# Fitting an antibody to a surface of acids and hydrophobic patches

How does a protein grip a surface where carboxylates lie among greasy side chains? An acid gives up its water reluctantly and usually needs a polar partner in return, while a hydrophobic group is best covered by something of matching shape. That is the problem posed by our target, a DUF2004 domain-containing protein from Acinetobacter, and our binder is an antibody Fv.

The target sequence: MAISMHTRAAEKESQARNALFDAISFRNSFTQVVMQFIQHHLDTIPDAYWTAHFGSPKPSTEQIIDKLELDDHYALNADDLTDDEILFHENHLDFVLPADVSIYALCVSFENGKMYSISIAN

The starting Fv: VH: EVQLVQSGAEVKKPGESLKISCKGSGYSFTRSAIGWVRQMPGKGLEWMGIIYNKEGYARYSPSFQGQVTISADKSITTAYLQWSSLKASDTAMYYCARAIRRQGRGLDHWGQGTLVTVSS VL: DIVMTQTPLSSPVTLGQPASISCRSSQSLVDIIGKNRLYWLQQRPGQPPRLLIYEASNRFSGVPDRFSGSGAGTDFTLKISRVEAEDVGVYYCMQAVELPTTFGGGTKVEIK

Predicted complex (target, then binder):
Amino acid sequence: MAISMHTRAAEKESQARNALFDAISFRNSFTQVVMQFIQHHLDTIPDAYWTAHFGSPKPSTEQIIDKLELDDHYALNADDLTDDEILFHENHLDFVLPADVSIYALCVSFENGKMYSISIAN
Amino acid sequence: EVQLVQSGAEVKKPGESLKISCKGSGYSFTRSAIGWVRQMPGKGLEWMGIIYNKEGYARYSPSFQGQVTISADKSITTAYLQWSSLKASDTAMYYCARAIRRQGRGLDHWGQGTLVTVSS
Amino acid sequence: DIVMTQTPLSSPVTLGQPASISCRSSQSLVDIIGKNRLYWLQQRPGQPPRLLIYEASNRFSGVPDRFSGSGAGTDFTLKISRVEAEDVGVYYCMQAVELPTTFGGGTKVEIK
């Protein structure tokens, strides 16, 4: 039971990261939203950030996707969440740029264990 | 209950250093950012900068870059605003305000303010 | 920097009558997910600012329903349907679509 739950969480994260990478590697229904997120941040964040965290003032789309962090701050205080909020966060995986530089995330959403959507959320 | 409690009023002379504080409670400090806002006497509001409390990453308004240092100590849930050498033009009310990343509510809770008076 | 222009600078109002405050931005405040990153703050005399309206039209928790926000893009309005004595103070608009965050110059609401 507990092992199955941890395995399902790891599978969702792996599926989500693969979906984000597929969206920049192949044209699919999520490519526009993923590229919109990337381009917005390349346009609005200074070169110093990109150099400091990515090693280049103009990192590639692959480098940006590879360094996205799964936002886990809600897990640190799970006791403060309602059951509905816990379920929501289990099925909506938010991927953020390093160092809290943006209010936006790429959110990968699941229903019945299957990924169905990628969106930009705040 | 979310609270931001700032350090008390300061009366200083030009050239002195100063560090004022903003202590957050009633919420997860590391899930949030603290913004600093200046209000000069009889004037409007000016955004000075923001610190993301988890990593300690600060971003400044261009007008304040190099003029102040913004920092945080997450072990005591406290953000700081600091001058190395005060000027008479630094006389103002200084507010801290909380921002929750990803909720879009902007600066949703404010401290009571710290009045800084710099005079000869 | 995005310039935020508020009108009027002062709005004397008879108790129980409406007030309307305008905020205009030098650039669109619509973000990449289609939200207007425009906020309204109230500063009562001797008090810190408080959030009234977020994302142009959403009332923050505890804000009375006589306060409403509207508008999109570059033109926004805060309305108070029936001004009460406790509504005296200075109202600011604020944008958070890009850094640096910027404020309007303020509108003083007072009872005449």

Every structure and every change in binding described here is a computed prediction, and none has been measured. Binder residues carry H: for the heavy chain or L: for the light chain, while target residues have no prefix. Numbering runs sequentially along each chain and follows no antibody scheme.

In the starting model, H:R101 and H:R102 in CDR-H3 form salt bridges to the target's aspartates. H:Y52 and H:Y57 in CDR-H2 rest against D100 and V101, respectively, and L:D31, L:I32 and L:I33 in CDR-L1 gather around Y104. Each trial mutates the best design so far, which we call the template, and is compared with it.

## Trial 1: H:E55→R and L:R37→N

We begin with H:E55→R in CDR-H2 and L:R37→N in CDR-L1, and the pair is predicted to be harmful. H:E55 lies against A99 and close to the like charge of E69, so reversing its charge looks attractive on paper. L:R37 only grazes I103, Y104 and N122. The variant cannot be placed reliably on the target, so we cannot tell whether the new arginine fits badly or the old one is missed.

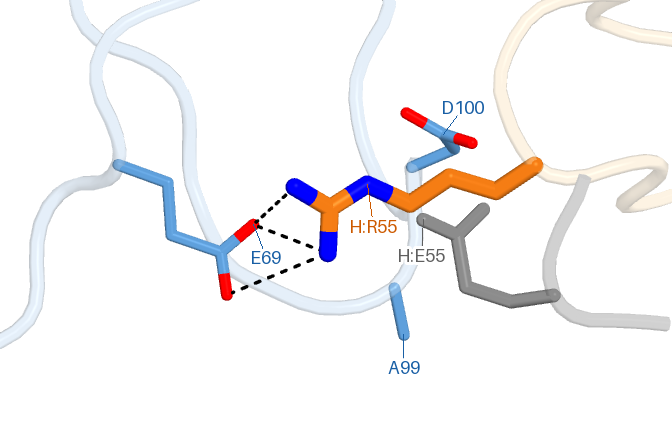
H:E55→R near E69, A99 and D100, with the old side chain in gray, the new one in orange and target residues in blue. In every panel, a dashed line is a polar contact in that particular model; only those that persist from model to model count as bonds in the text.

## Trial 2: H:R102→L and L:I32→Y

With H:R102→L in CDR-H3 and L:I32→Y in CDR-L1, the design scores below the template. The arginine forms salt bridges to D71 and D94, which leucine cannot do. The isoleucine nestles against target H40, Y104 and I120 while its backbone hydrogen-bonds to Q36, and tyrosine may be too bulky there. Both explanations are inferences, since the variant yields no trustworthy structure.

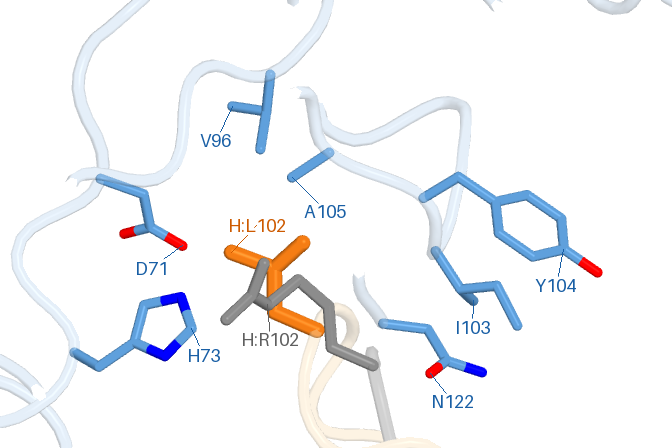
H:R102→L among target residues including D71, I103, Y104 and N122.

## Trial 3: H:S28→I and H:Y52→F

Next come H:S28→I in CDR-H1 and H:Y52→F in CDR-H2, and predicted affinity is higher. Where serine hardly reaches N77, isoleucine lies against N77, D80 and L81. The ring at H:52 stays against D100 without its hydroxyl. Added nonpolar contact may help, as may having less polar surface to strip of water, but the mutations arrive together and we cannot divide the credit. Both enter the template.

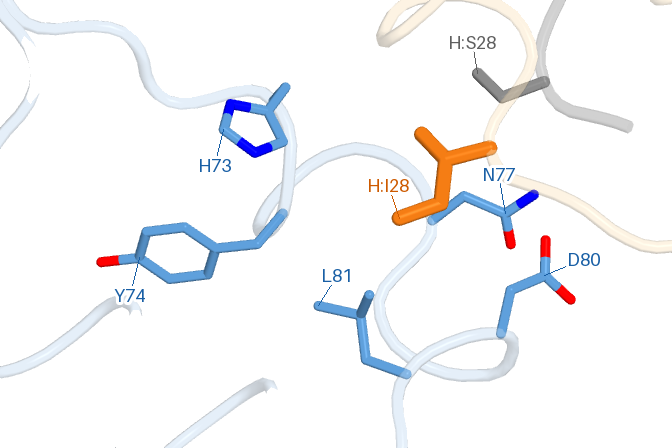
H:S28→I beside target H73, Y74, N77, D80 and L81.

## Trial 4: H:Y57→T and L:D31→N

Combining H:Y57→T in CDR-H2 with L:D31→N in CDR-L1 is predicted to destabilize the complex severely. In the template, H:Y57 covers V101, and L:D31 both touches Y104 and hydrogen-bonds to it. Threonine lacks the ring's reach, and an amide is generally a weaker acceptor than a carboxylate. Either loss could matter, though there is no dependable model of the variant to check.

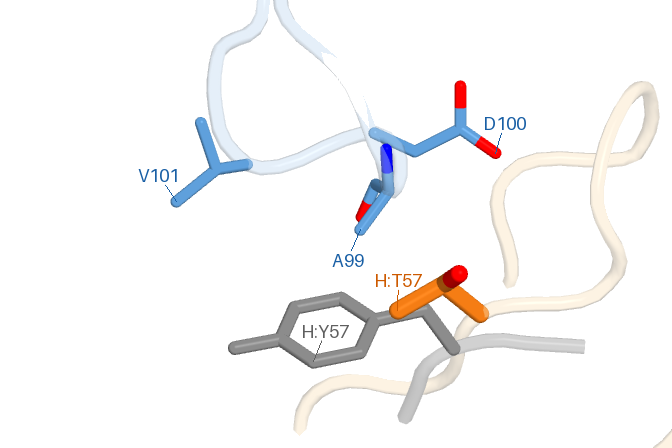
H:Y57→T beside target A99, D100 and V101.

## Trial 5: H:A58→T

A single mutation in CDR-H2, H:A58→T, is predicted to be helpful. Yet neither alanine nor threonine keeps any contact with the target. Instead the binder shifts its position: H:E55 gains a hydrogen bond to target H53, H:Y57 meets Y49 and H:R59 meets P46, while H:I28 leaves N77. Perhaps the branched side chain adjusts how the loop sits. Whatever the mechanism, the gain belongs to this mutation, and we carry it forward.

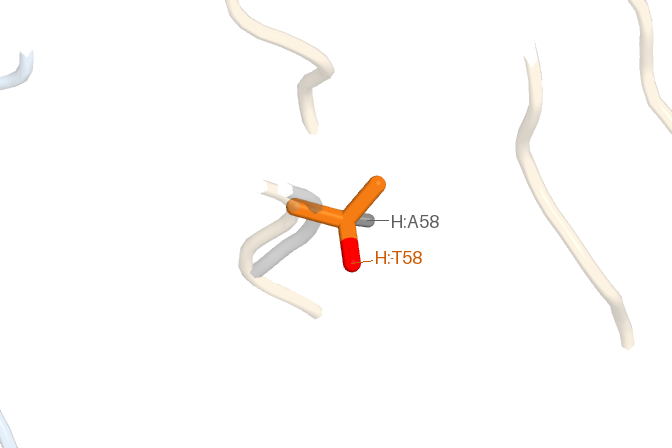
H:A58→T, with the old binder laid onto the new pose and no target residue close enough to draw.

## Trial 6: H:R101→K and H:R105→F

Within CDR-H3, H:R101→K and H:R105→F together are predicted to stabilize the complex. The arginine at H:101 pairs with D71 and D100. Lysine gives up D71, keeps the D100 salt bridge and the contact with I103, and adds a backbone hydrogen bond to N122. At H:105, phenylalanine takes over arginine's place against I103, plausibly a better match for a hydrocarbon side chain.

Elsewhere H:K54 settles against A99, H:E55 loses its bond to target H53, and L:I33 leaves N122. We cannot say which mutation contributes more, and both join the template.

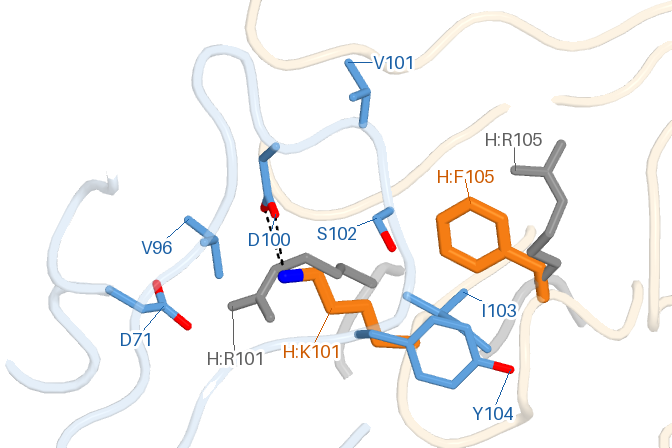
H:R101→K and H:R105→F with target residues including D71, D100 and I103.

## Trial 7: H:I100→T and L:E98→Q

H:I100→T in CDR-H3 and L:E98→Q in CDR-L3 are predicted to be harmless, but bring no gain. Neither position has a lasting contact with the target before or after, which may be why changes in polarity and charge pass unnoticed. The template stays.

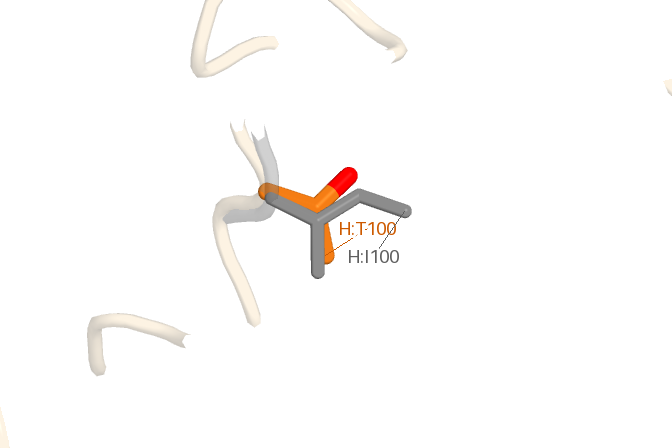
H:I100→T, with no target residue near enough to show.

## Trial 8: H:F52→D and L:K35→A

Now take H:F52→D in CDR-H2 with L:K35→A in CDR-L1: the design ranks far lower. The phenylalanine, which by now rests on V101, gives way to an aspartate that merely brushes D100 and V101. The light-chain mutation removes a faint contact with N122. Meanwhile H:K54 loses its salt bridge to E69, and H:K101 lets go of I103 and N122.

H:R102 regains salt bridges to D71 and D94, but these do not rescue the design. A likely cost is trading a hydrophobic ring for an acid beside another acid, although that mutation is not tested alone.

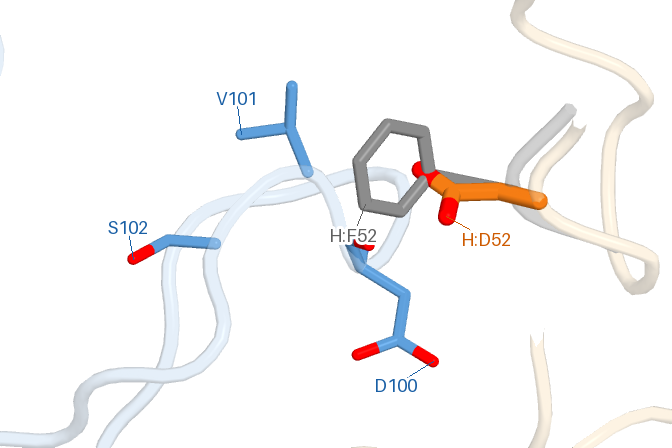
H:F52→D beside target D100, V101 and S102.

## Trial 9: H:T30→S

H:T30→S in CDR-H1 leaves predicted affinity about where it was. The mutation removes a methyl group, and neither side chain engages the target consistently. We keep the threonine.

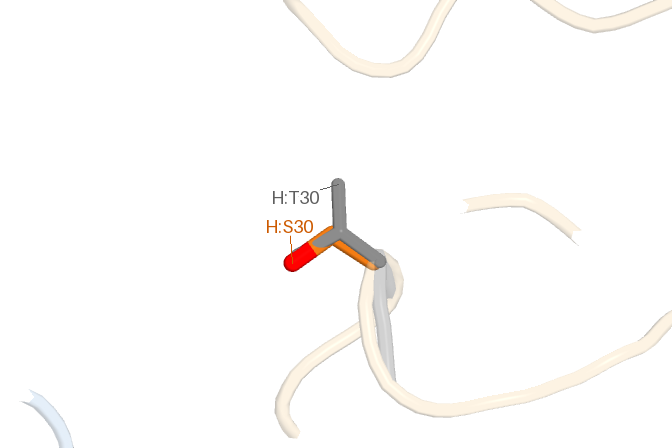
H:T30→S, with no target residue within drawing distance.

## Trial 10: H:E55→H and H:K101→L

With H:E55→H in CDR-H2 and H:K101→L in CDR-H3, predicted affinity is much lower. Histidine touches A99 just as glutamate does. Leucine, however, lies against D100 without balancing its charge, and the lysine's contacts with I103 and N122 disappear. H:F105 also leaves I103, H:K54 leaves A99, and H:R31 loses its salt bridge to D71.

H:R102 picks up D71 and D100, so those acids still have a partner. This suggests that the placement of a positive charge matters, though the histidine may share the blame.

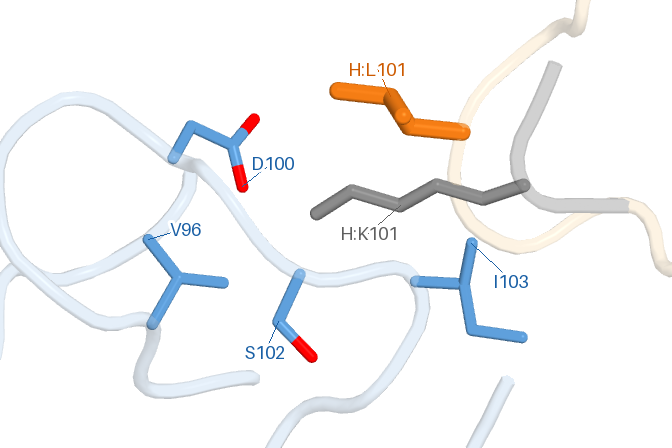
H:K101→L with target V96, D100, S102 and I103.

## Trial 11: H:R59→I

On its own, H:R59→I in CDR-H2 is predicted to be very harmful. Both side chains touch P46. H:K54 loses A99, but H:Y57 gains a hydrogen bond to the Y49 backbone and a contact with target H53, and H:F105 reaches S102. These contacts do not explain so large a drop. Arginine's length, or its attraction to an acidic target at a distance, might be what matters.

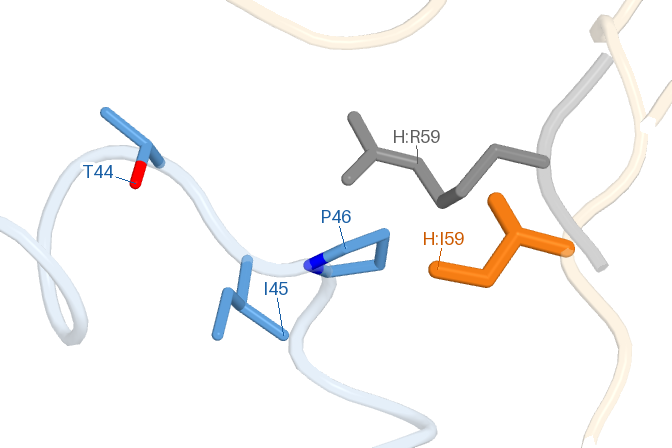
H:R59→I next to target T44, I45 and P46.

## Trial 12: H:T30→S and L:L99→F

Pairing H:T30→S with L:L99→F in CDR-L3 gives a design that scores about level with the template. Neither position holds on to the target in either form. Elsewhere H:R31 gains a salt bridge to D72 and a contact with target H73, and H:F105 meets S102. Extra contacts in a model need not mean a better design, and the template is unchanged.

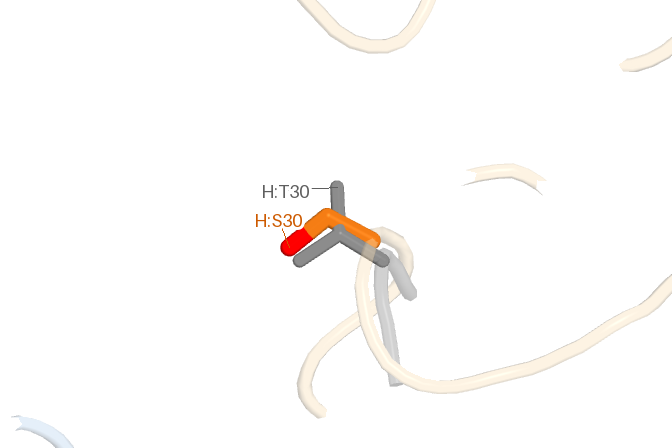
The H:T30→S site in this variant, with no target residue close enough to appear.

## Trial 13: H:T30→S and H:I100→T

H:T30→S together with H:I100→T is predicted to be neutral. Both positions again lack stable target contacts, while nearby H:R31 exchanges L76 for target H73. Mutations tolerated in separate trials are also tolerated together here, and neither is kept.

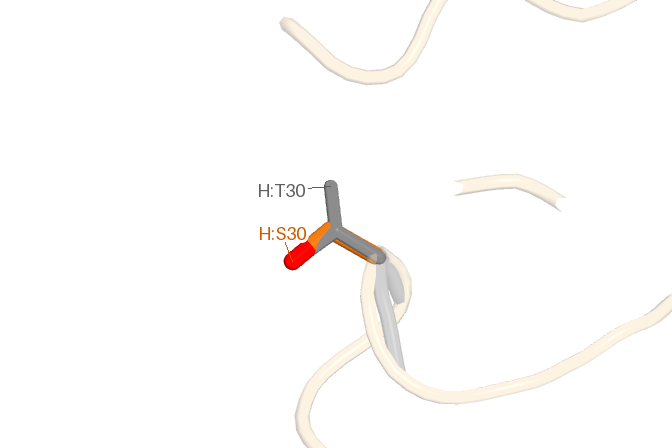
H:T30→S, too far from the target for any of its residues to be drawn.

## Trial 14: H:T30→S and L:T101→I

When H:T30→S comes with L:T101→I in CDR-L3, the design ranks about the same. Isoleucine offers more hydrophobic surface, but like the serine it finds no steady partner on the target. The template stands.

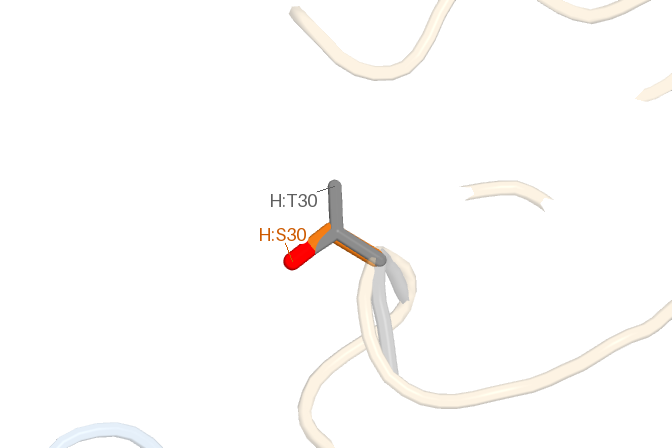
A close view of H:T30→S, with no target residue in range.

## Trial 15: H:G104→Q and L:E55→L

H:G104→Q in CDR-H3 plus L:E55→L in CDR-L2 scores far below the template. Glycine only skims I103 and N122, whereas glutamine presses against N122 and hydrogen-bonds to its backbone. At L:55, a marginal contact with N122 vanishes.

The neighbours rearrange too. H:K101 gains packing against D100 and a hydrogen bond to its backbone but leaves I103, and H:K54 loses E69 and A99. The loop may need glycine's small size or flexibility, or the light-chain glutamate may have a supporting role. This trial cannot separate the two.

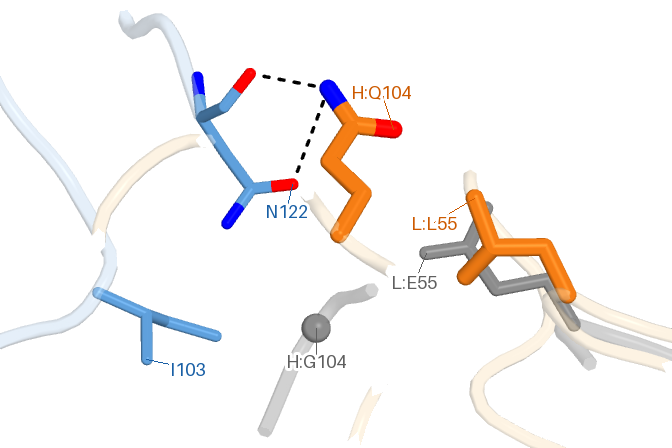
H:G104→Q and L:E55→L near target I103 and N122.

## Trial 16: H:F105→L and L:I33→R

H:F105→L in CDR-H3 and L:I33→R in CDR-L1 are predicted to destabilize the complex greatly. In the template, H:F105 covers I103, and L:I33 sits against Y104 and I120. Leucine keeps the hydrophobic character, while arginine brings a long, charged side chain to a largely nonpolar patch. That makes arginine the likelier culprit on chemical grounds, but the variant's placement is too uncertain to confirm it.

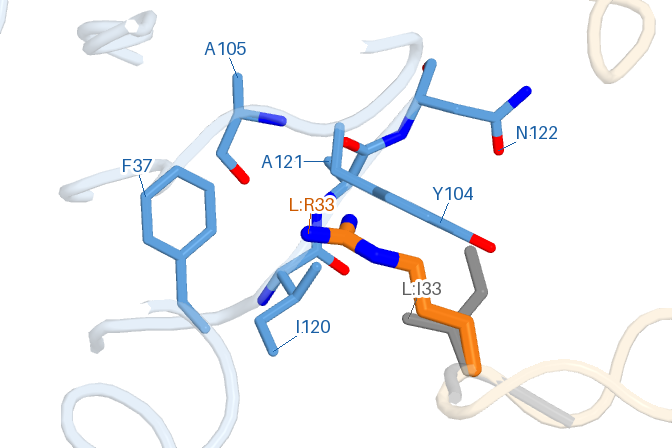
L:I33→R, with the variant laid onto the earlier design's pose, near target residues including F37, Y104, I120 and N122.

## Trial 17: L:T101→I

Alone, L:T101→I in CDR-L3 makes no appreciable difference to predicted affinity. Neither residue stays in touch with the target, in agreement with trial 14, and the mutation is not adopted.

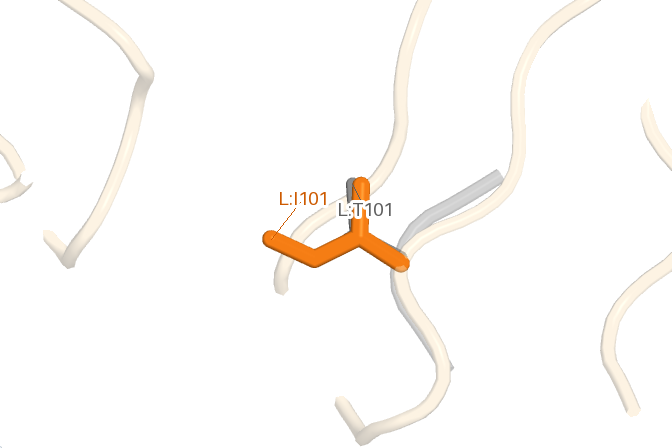
L:T101→I, with no target residue near enough to include.

## The best design and what the predictions favor

The best design is the template produced by trial 6, carrying H:S28→I, H:Y52→F, H:A58→T, H:R101→K and H:R105→F. It ranks far higher than the start, and its interface is predicted with confidence.

Its sequence: VH: EVQLVQSGAEVKKPGESLKISCKGSGYIFTRSAIGWVRQMPGKGLEWMGIIFNKEGYTRYSPSFQGQVTISADKSITTAYLQWSSLKASDTAMYYCARAIKRQGFGLDHWGQGTLVTVSS VL: DIVMTQTPLSSPVTLGQPASISCRSSQSLVDIIGKNRLYWLQQRPGQPPRLLIYEASNRFSGVPDRFSGSGAGTDFTLKISRVEAEDVGVYYCMQAVELPTTFGGGTKVEIK

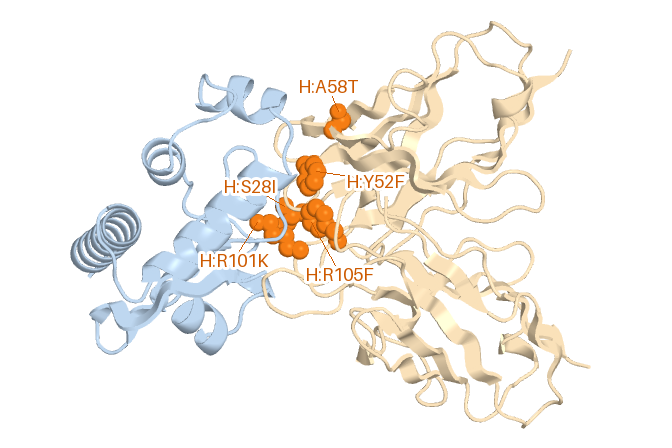
The whole final complex, with the target in pale blue, the binder in pale orange and side chains that differ from the start as orange spheres.

So what does this target want? The predictions favor positive charges placed to meet particular acids: H:R31 with D71, H:K54 with E69, and H:K101 with D100. Around these they favor hydrophobic and aromatic cover, with H:I28 on L76, H:F52 on V101, H:Y57 on Y49 and V101, and H:F105 on I103. In the light chain, L:I32 and L:I33 cover Y104 and I120, supported by hydrogen bonds linking L:D31 to Y104, the L:I32 backbone to Q36, and L:R37 to N122. Single mutations support threonine over alanine at H:58 and arginine over isoleucine at H:59, although direct contacts explain neither preference.

Because the other losses come from paired mutations, the remaining cautions are less certain. The predictions argue against an acid at H:52, a nonpolar residue at H:101, a small side chain at H:57, added bulk at H:104 or L:32, and a charge at L:33. The substitutions tried away from the contact surface, at H:30, H:100 and in CDR-L3, change little. Above all, the favored designs keep their charge pairs and hydrophobic contacts together, and a new salt bridge or hydrogen bond is no assurance of progress if those are lost.